Mutations in a minibinder designed against a Roadblock/LAMTOR2 domain protein

The binder covered an exposed β-strand edge and the neighbouring helical face of its target, a Roadblock/LAMTOR2 domain-containing protein from a marine sediment metagenome. In the starting design, the binder's first strand paired with that edge while its second helix lay across the helical face. All structures and binding effects described here were computed rather than measured.

Target sequence: MDGDRFGGLSSAILMTARSAMNSLFGENINEIIVRGETGYFIVSNAGRFVLVGAGTIIQTMMKTVKVFRIAANKIREILSRV

Starting binder, 85 residues: SDDDDNVLILVIEIDADLAEALENLGAVFPDDEDDGVTVRIRREDGKVTLTVTAEGPDEDELVALMEEVLEKFFEALEEAAEEEQ

Every mutation was in the binder. Each trial was built on and compared with the reference, the best design up to that point, and its mutations were carried forward only where stated.

Trial 1. The R40->M, L70->V form was predicted to grip the target far less tightly than the reference. On the binder's third strand, R40 had formed a salt bridge with target D4, and on its second helix L70 had rested against target A71. The variant could not be placed reliably. Either removing the charge or shortening the hydrophobic side chain may have been responsible.

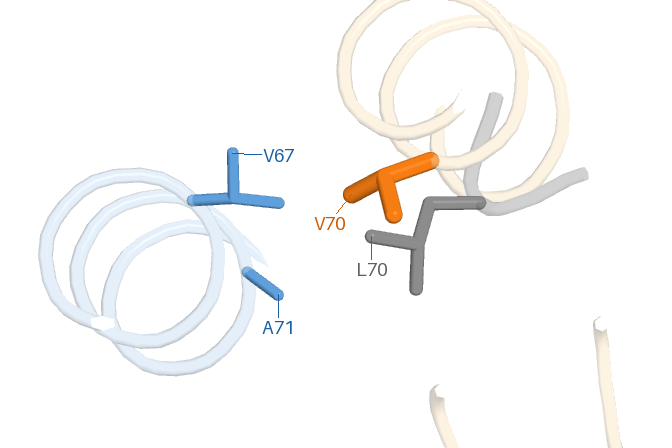
L70->V beside target V67 and A71, with the old side chain gray, the new one orange and target residues blue. Dashes in these pictures mark polar contacts in a single prediction; the description keeps to bonds found in a majority of the models.

Trial 2. Scoring F74->L with L77->E suggested poorer binding. In the binder's second helix, F74 had covered target A71, K74, I75 and I78, and L77 had met target F49, I75 and I78. No dependable binding mode emerged. A carboxylate on this nonpolar patch was a plausible cause, although the smaller residue at 74 was not tested separately.

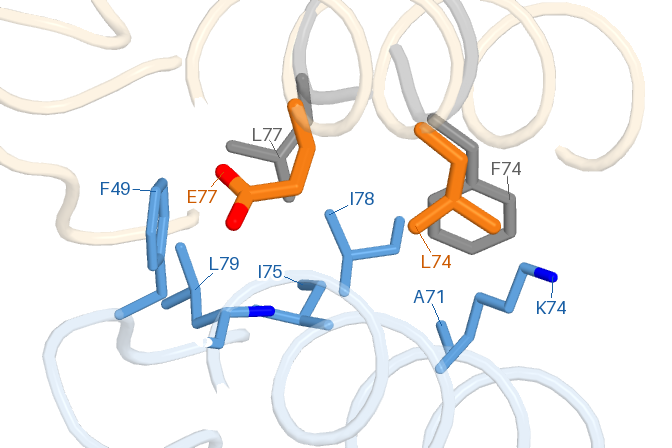
F74->L and L77->E laid onto the earlier design's pose, with target F49, A71, K74, I75, I78 and L79.

Trial 3. Relative to the reference, I9->V with E78->N was predicted to bind about the same. In the binder's first strand, V9 lost contact with target M1 but kept the backbone hydrogen bond to target A54. Binder N78 stayed against target I78 and traded a salt bridge with target K74 for a hydrogen bond to target R81. Neither lost interaction appeared essential.

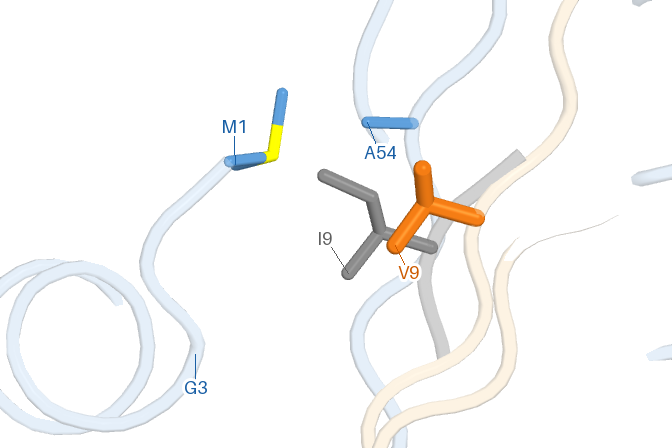
I9->V with target M1, G3 and A54.

Trial 4. Modelled binding strength for the L10->W, D17->N, L18->Y variant seemed lower than for the reference. Binder W10 added target V67 to its existing contact with F68, and Y18, in the first helix, shifted from target R48 and F49 to F49 and L79. Neutral N17 only grazed target R48, and the salt bridges from binder positions 15, 17 and 78 all disappeared. These losses may have outweighed the added nonpolar contact.

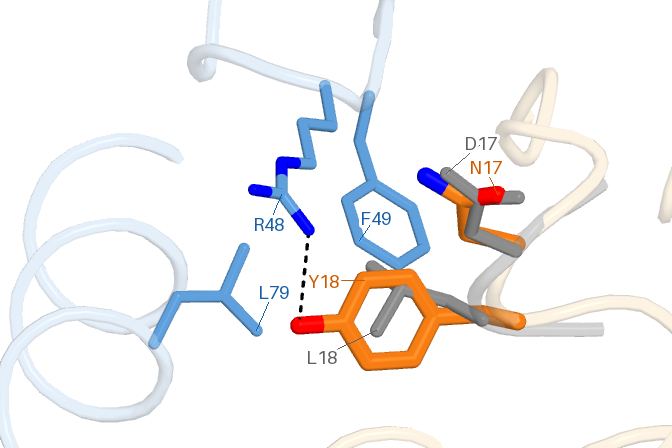
L18->Y and D17->N with target R48, F49 and L79.

Trial 5. The I14->V, R42->K form was expected to grip the target about as tightly as the reference. Binder V14 still reached target F49 from the first strand, and K42 preserved the third strand's salt bridge with target D4. Both mutations conserved the original chemistry, which probably explained the tolerance.

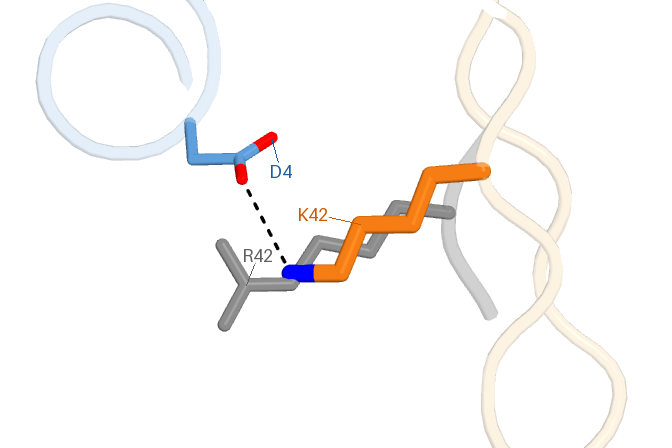
R42->K with target D4.

Trial 6. Scoring E13->F with E59->P suggested better binding. Binder F13 retained the backbone hydrogen bond to target V50 and laid its ring over target V50 and V52, a surface better suited to a nonpolar group than to glutamate. P59, early in the second helix, only brushed target I57 and T60, which E59 had contacted, while binder V63 and L77 gained target T60 and L79, respectively. The ring offered the clearest explanation, but its effect was not isolated. This variant became the reference.

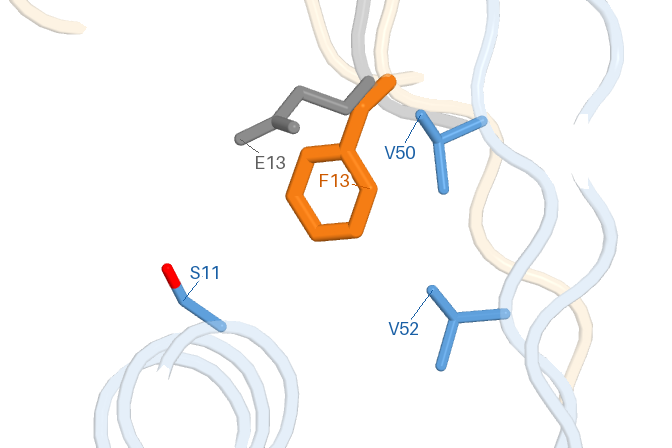
E13->F with target S11, V50 and V52.

Trial 7. Relative to the reference, L65->A with L77->E was predicted to bind far worse. Binder L65 had made no lasting contact with the target, whereas L77 had nestled among target F49, I75, I78 and L79. As in trial 2, the glutamate variant had no reliable placement, again suggesting that this patch disfavored charge. A65 might also have weakened the binder's own fold.

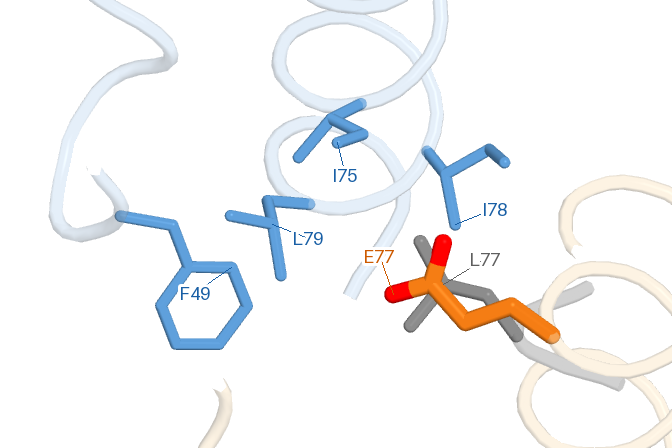
L77->E with target F49, I75, I78 and L79.

Trial 8. Computed binding strength for the L18->W, R42->K variant seemed far higher than for the reference. Binder W18 kept target F49 and L79 and reached V82, giving up a contact with target R48 as binder D17 gained one. K42 restored the salt bridge to target D4, which R42 no longer held in this reference. Since R42->K had accompanied no gain in trial 5, the broad indole was the likelier contributor, though the backgrounds differed. This variant became the reference.

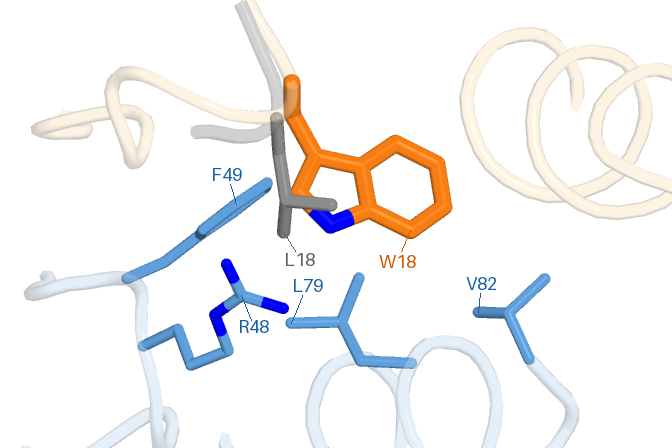
L18->W with target R48, F49, L79 and V82.

Trial 9. The V7->T, I9->T form was predicted to grip the target just about as tightly. Binder T7 lost valine's packing against target T56 but kept the hydrogen bonds to it, and T9 still touched target M1 and paired with A54. This stretch of the strand appeared to depend mainly on its backbone, and threonine, like the residues it replaced, is β-branched and suits a strand.

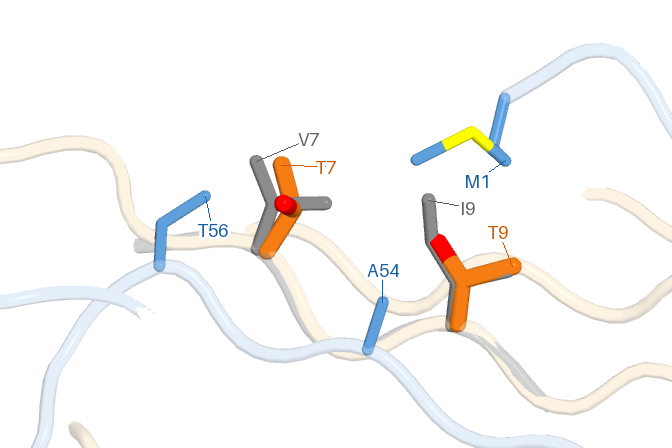
I9->T and V7->T with target M1, A54 and T56.

Trial 10. Scoring M66->Y with E78->Y suggested much poorer binding. Binder M66 had only skimmed target F68, whereas Y66 met target T64, V67 and F68 and hydrogen-bonded to T64. Y78 stayed against target I78, lost the salt bridge to target K74, and gained packing and a hydrogen bond with target R81. These richer contacts did not explain the decline, nor did the lost bridge, which had seemed dispensable in trial 3.

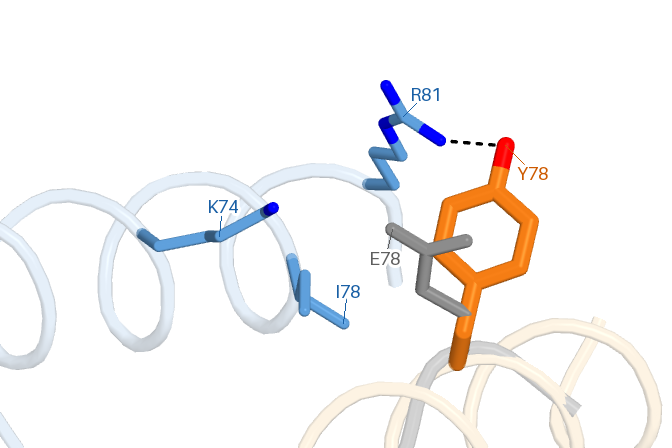
E78->Y with target K74, I78 and R81.

Trial 11. Relative to the reference, I14->Y with E44->H probably bound worse, according to the prediction. H44 removed a negative charge that the binder's third strand had held near acidic target D4, but made no stable contact itself. Binder Y14 still met target F49, yet D15 lost its packing against target R48 and F49, and D17 against R48. The larger ring may have displaced these neighbours.

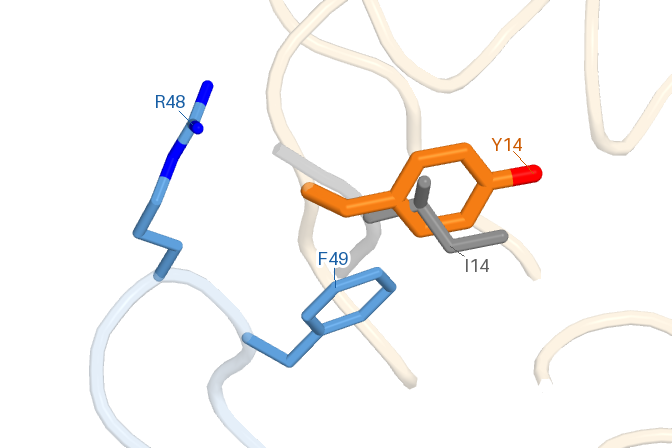
I14->Y with target R48 and F49.

Trial 12. Predicted binding strength for the D15->E, F73->W variant seemed far lower than for the reference. In the loop after the binder's first strand, E15 kept all of aspartate's contacts, including the salt bridge to target R48, and W73 still met target F49 and I75. Binder D17 lost packing against target R48, and L77 against target L79. Crowding around target F49 was possible, but the contacts hardly accounted for so large a drop.

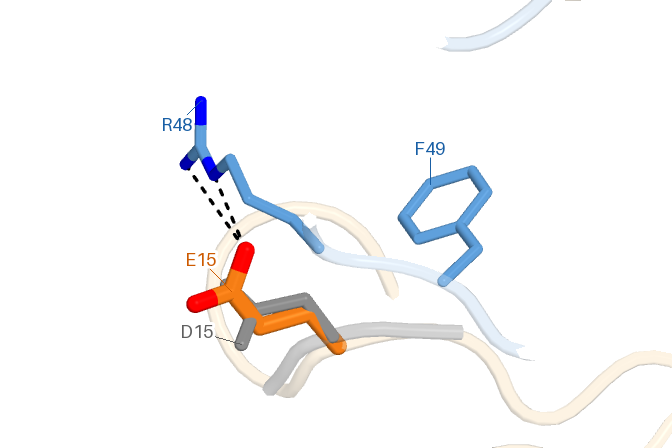
D15->E with target R48 and F49.

Trial 13. The I9->H, E78->I form was expected to hold the target about as tightly as the reference. Binder H9 kept its contact with target M1 and its backbone pairing with A54, and now also leaned against A54. The new isoleucine at binder position 78 touched target I78 but could not form the salt bridge to target K74. As in trial 3, both positions appeared permissive.

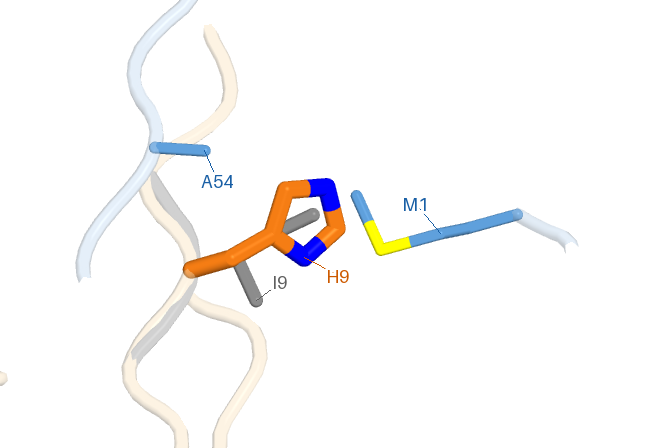
I9->H with target M1 and A54.

Trial 14. Scoring N6->G, T53->I and F74->I together suggested better binding. Binder G6 only grazed target T56 and I57, where N6 had rested on I57, and position 53, in the fourth strand, remained out of contact. Binder I74 met target A71, K74 and I75, as phenylalanine had. Elsewhere, binder I9 moved from target M1 to A54, P59 gained target I57, L70 gained target L51, and E78 lost its salt bridge. The binder may have settled more snugly, but no single mutation could be credited. This variant became the reference.

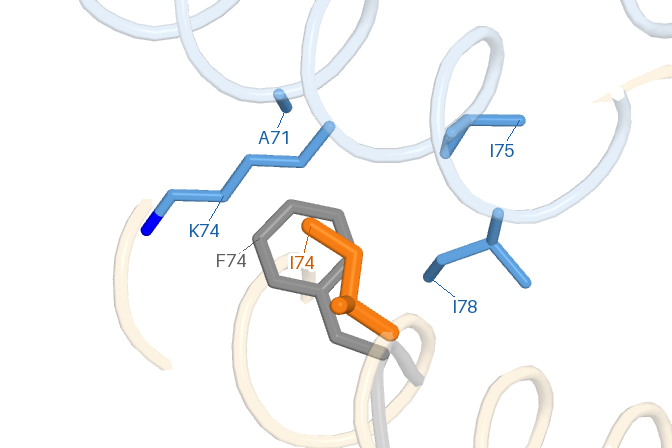
F74->I with target A71, K74, I75 and I78.

Trial 15. Relative to the reference, L8->F with F13->P was predicted to bind worse. Binder F8 engaged target T64 and F68, where leucine had made only glancing contacts. P13 still touched target G7 and V50 but lost V52 and the backbone hydrogen bond to V50, and binder D15 lost packing against target R48 and F49. Proline lacks an amide hydrogen and probably disrupted the strand pairing.

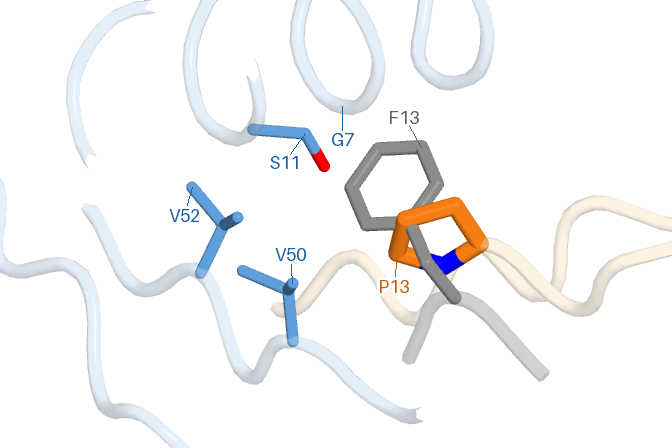
F13->P with target G7, S11, V50 and V52.

Trial 16. Modelled binding strength for the I12->T, L77->V variant seemed lower than for the reference. Binder T12 still touched target L51, though with a more polar side chain. V77 kept target F49 but lost I75, I78 and L79, and binder L70 lost target L51. Valine was probably too short to fill leucine's site, and a new salt bridge from binder E78 to target R81 apparently did not compensate.

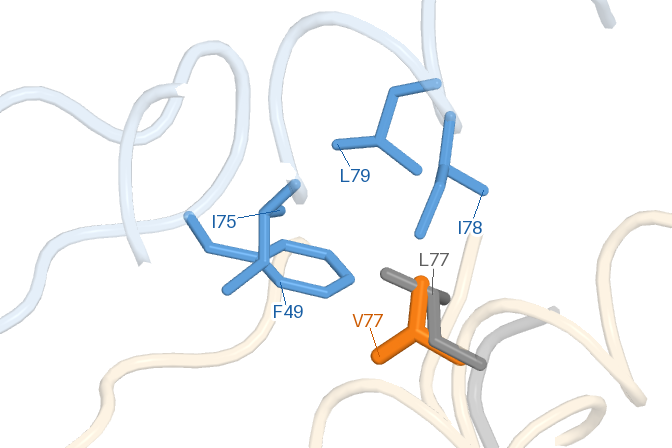
L77->V with target F49, I75, I78 and L79.

Trial 17. The V7->H, D15->Y, L77->I form was predicted to grip the target less tightly. Binder H7 kept the hydrogen bonds to target T56 but lost its packing there. Y15 lay against target R48 and V50, giving up F49 and the salt bridge. I77 retained target F49 and I75 but missed I78 and L79, suggesting that leucine's shape mattered as well as its hydrophobicity. Binder W18 also lost target V82, so several causes were possible.

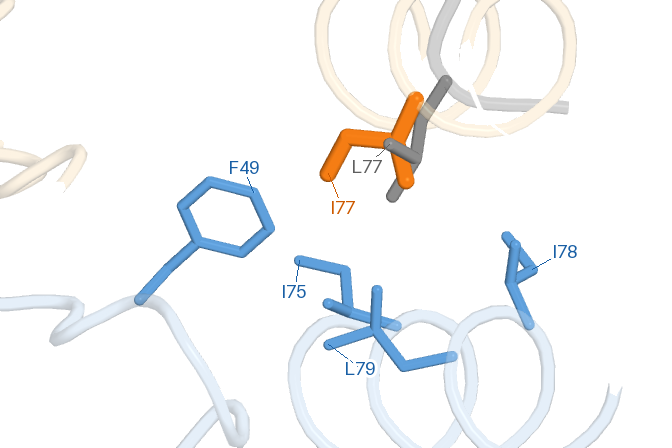
L77->I with target F49, I75, I78 and L79.

Trial 18. Scoring L8->I, L10->K and F73->V together suggested far poorer binding. Binder I8 only brushed target A54, K10 left target F68 for G3, and V73 lost phenylalanine's contacts with target F49 and I75. The binder shifted on the target, and its V7 no longer paired with target T56. Introducing a charge at one hydrophobic contact while shrinking another plausibly unseated the strand.

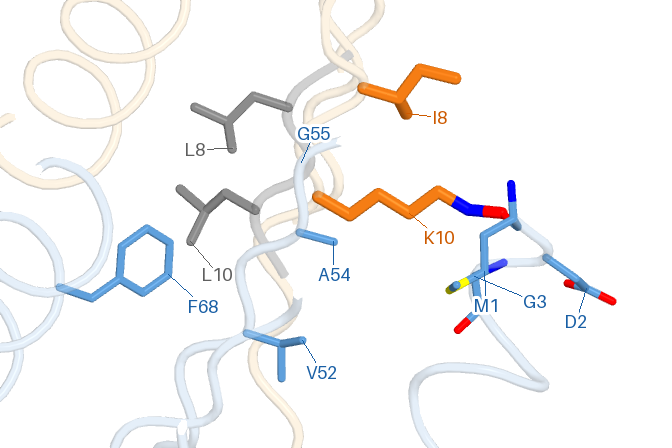
L10->K and L8->I with target M1, D2, G3, V52, A54, G55 and F68.

The best design overall came from trial 14 and carried N6->G, E13->F, L18->W, R42->K, T53->I, E59->P and F74->I. It was predicted to bind far better than the starting design, and its interface was modelled with confidence.

Final binder: SDDDDGVLILVIFIDADWAEALENLGAVFPDDEDDGVTVRIKREDGKVTLTVIAEGPDPDELVALMEEVLEKFIEALEEAAEEEQ

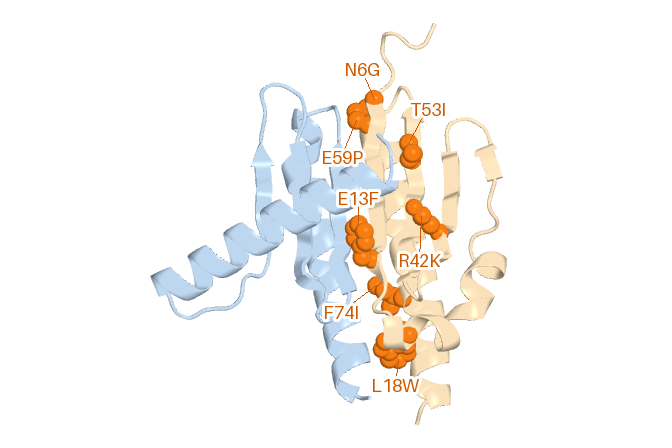
The whole final complex, with the target pale blue, the binder pale orange and side chains that differ from the start as orange spheres.

The predictions favored a binder with unbroken backbone pairing from positions 7, 9, 11 and 13 to target T56, A54, V52 and V50, with phenylalanine at 13 covering the two valines. They also favored closely fitted hydrophobic side chains around target F49, I75 and L79, supplied by binder I14, W18, F73, I74 and L77, with binder L10, I12 and L70 covering target L51 and F68. At the rim, the favored designs kept binder D15 and D17 beside target R48 and a basic residue near target D4. Binder position 9 accepted varied side chains, and 78 accepted asparagine or isoleucine.

Although mutations were always tested in groups, the predictions argued against charge at binder positions 10 and 77, proline at 13, β-branched residues at 77, a larger or smaller residue at 73, and tyrosine at 14 or at 66 and 78 together. Additional contacts alone did not ensure better predicted binding.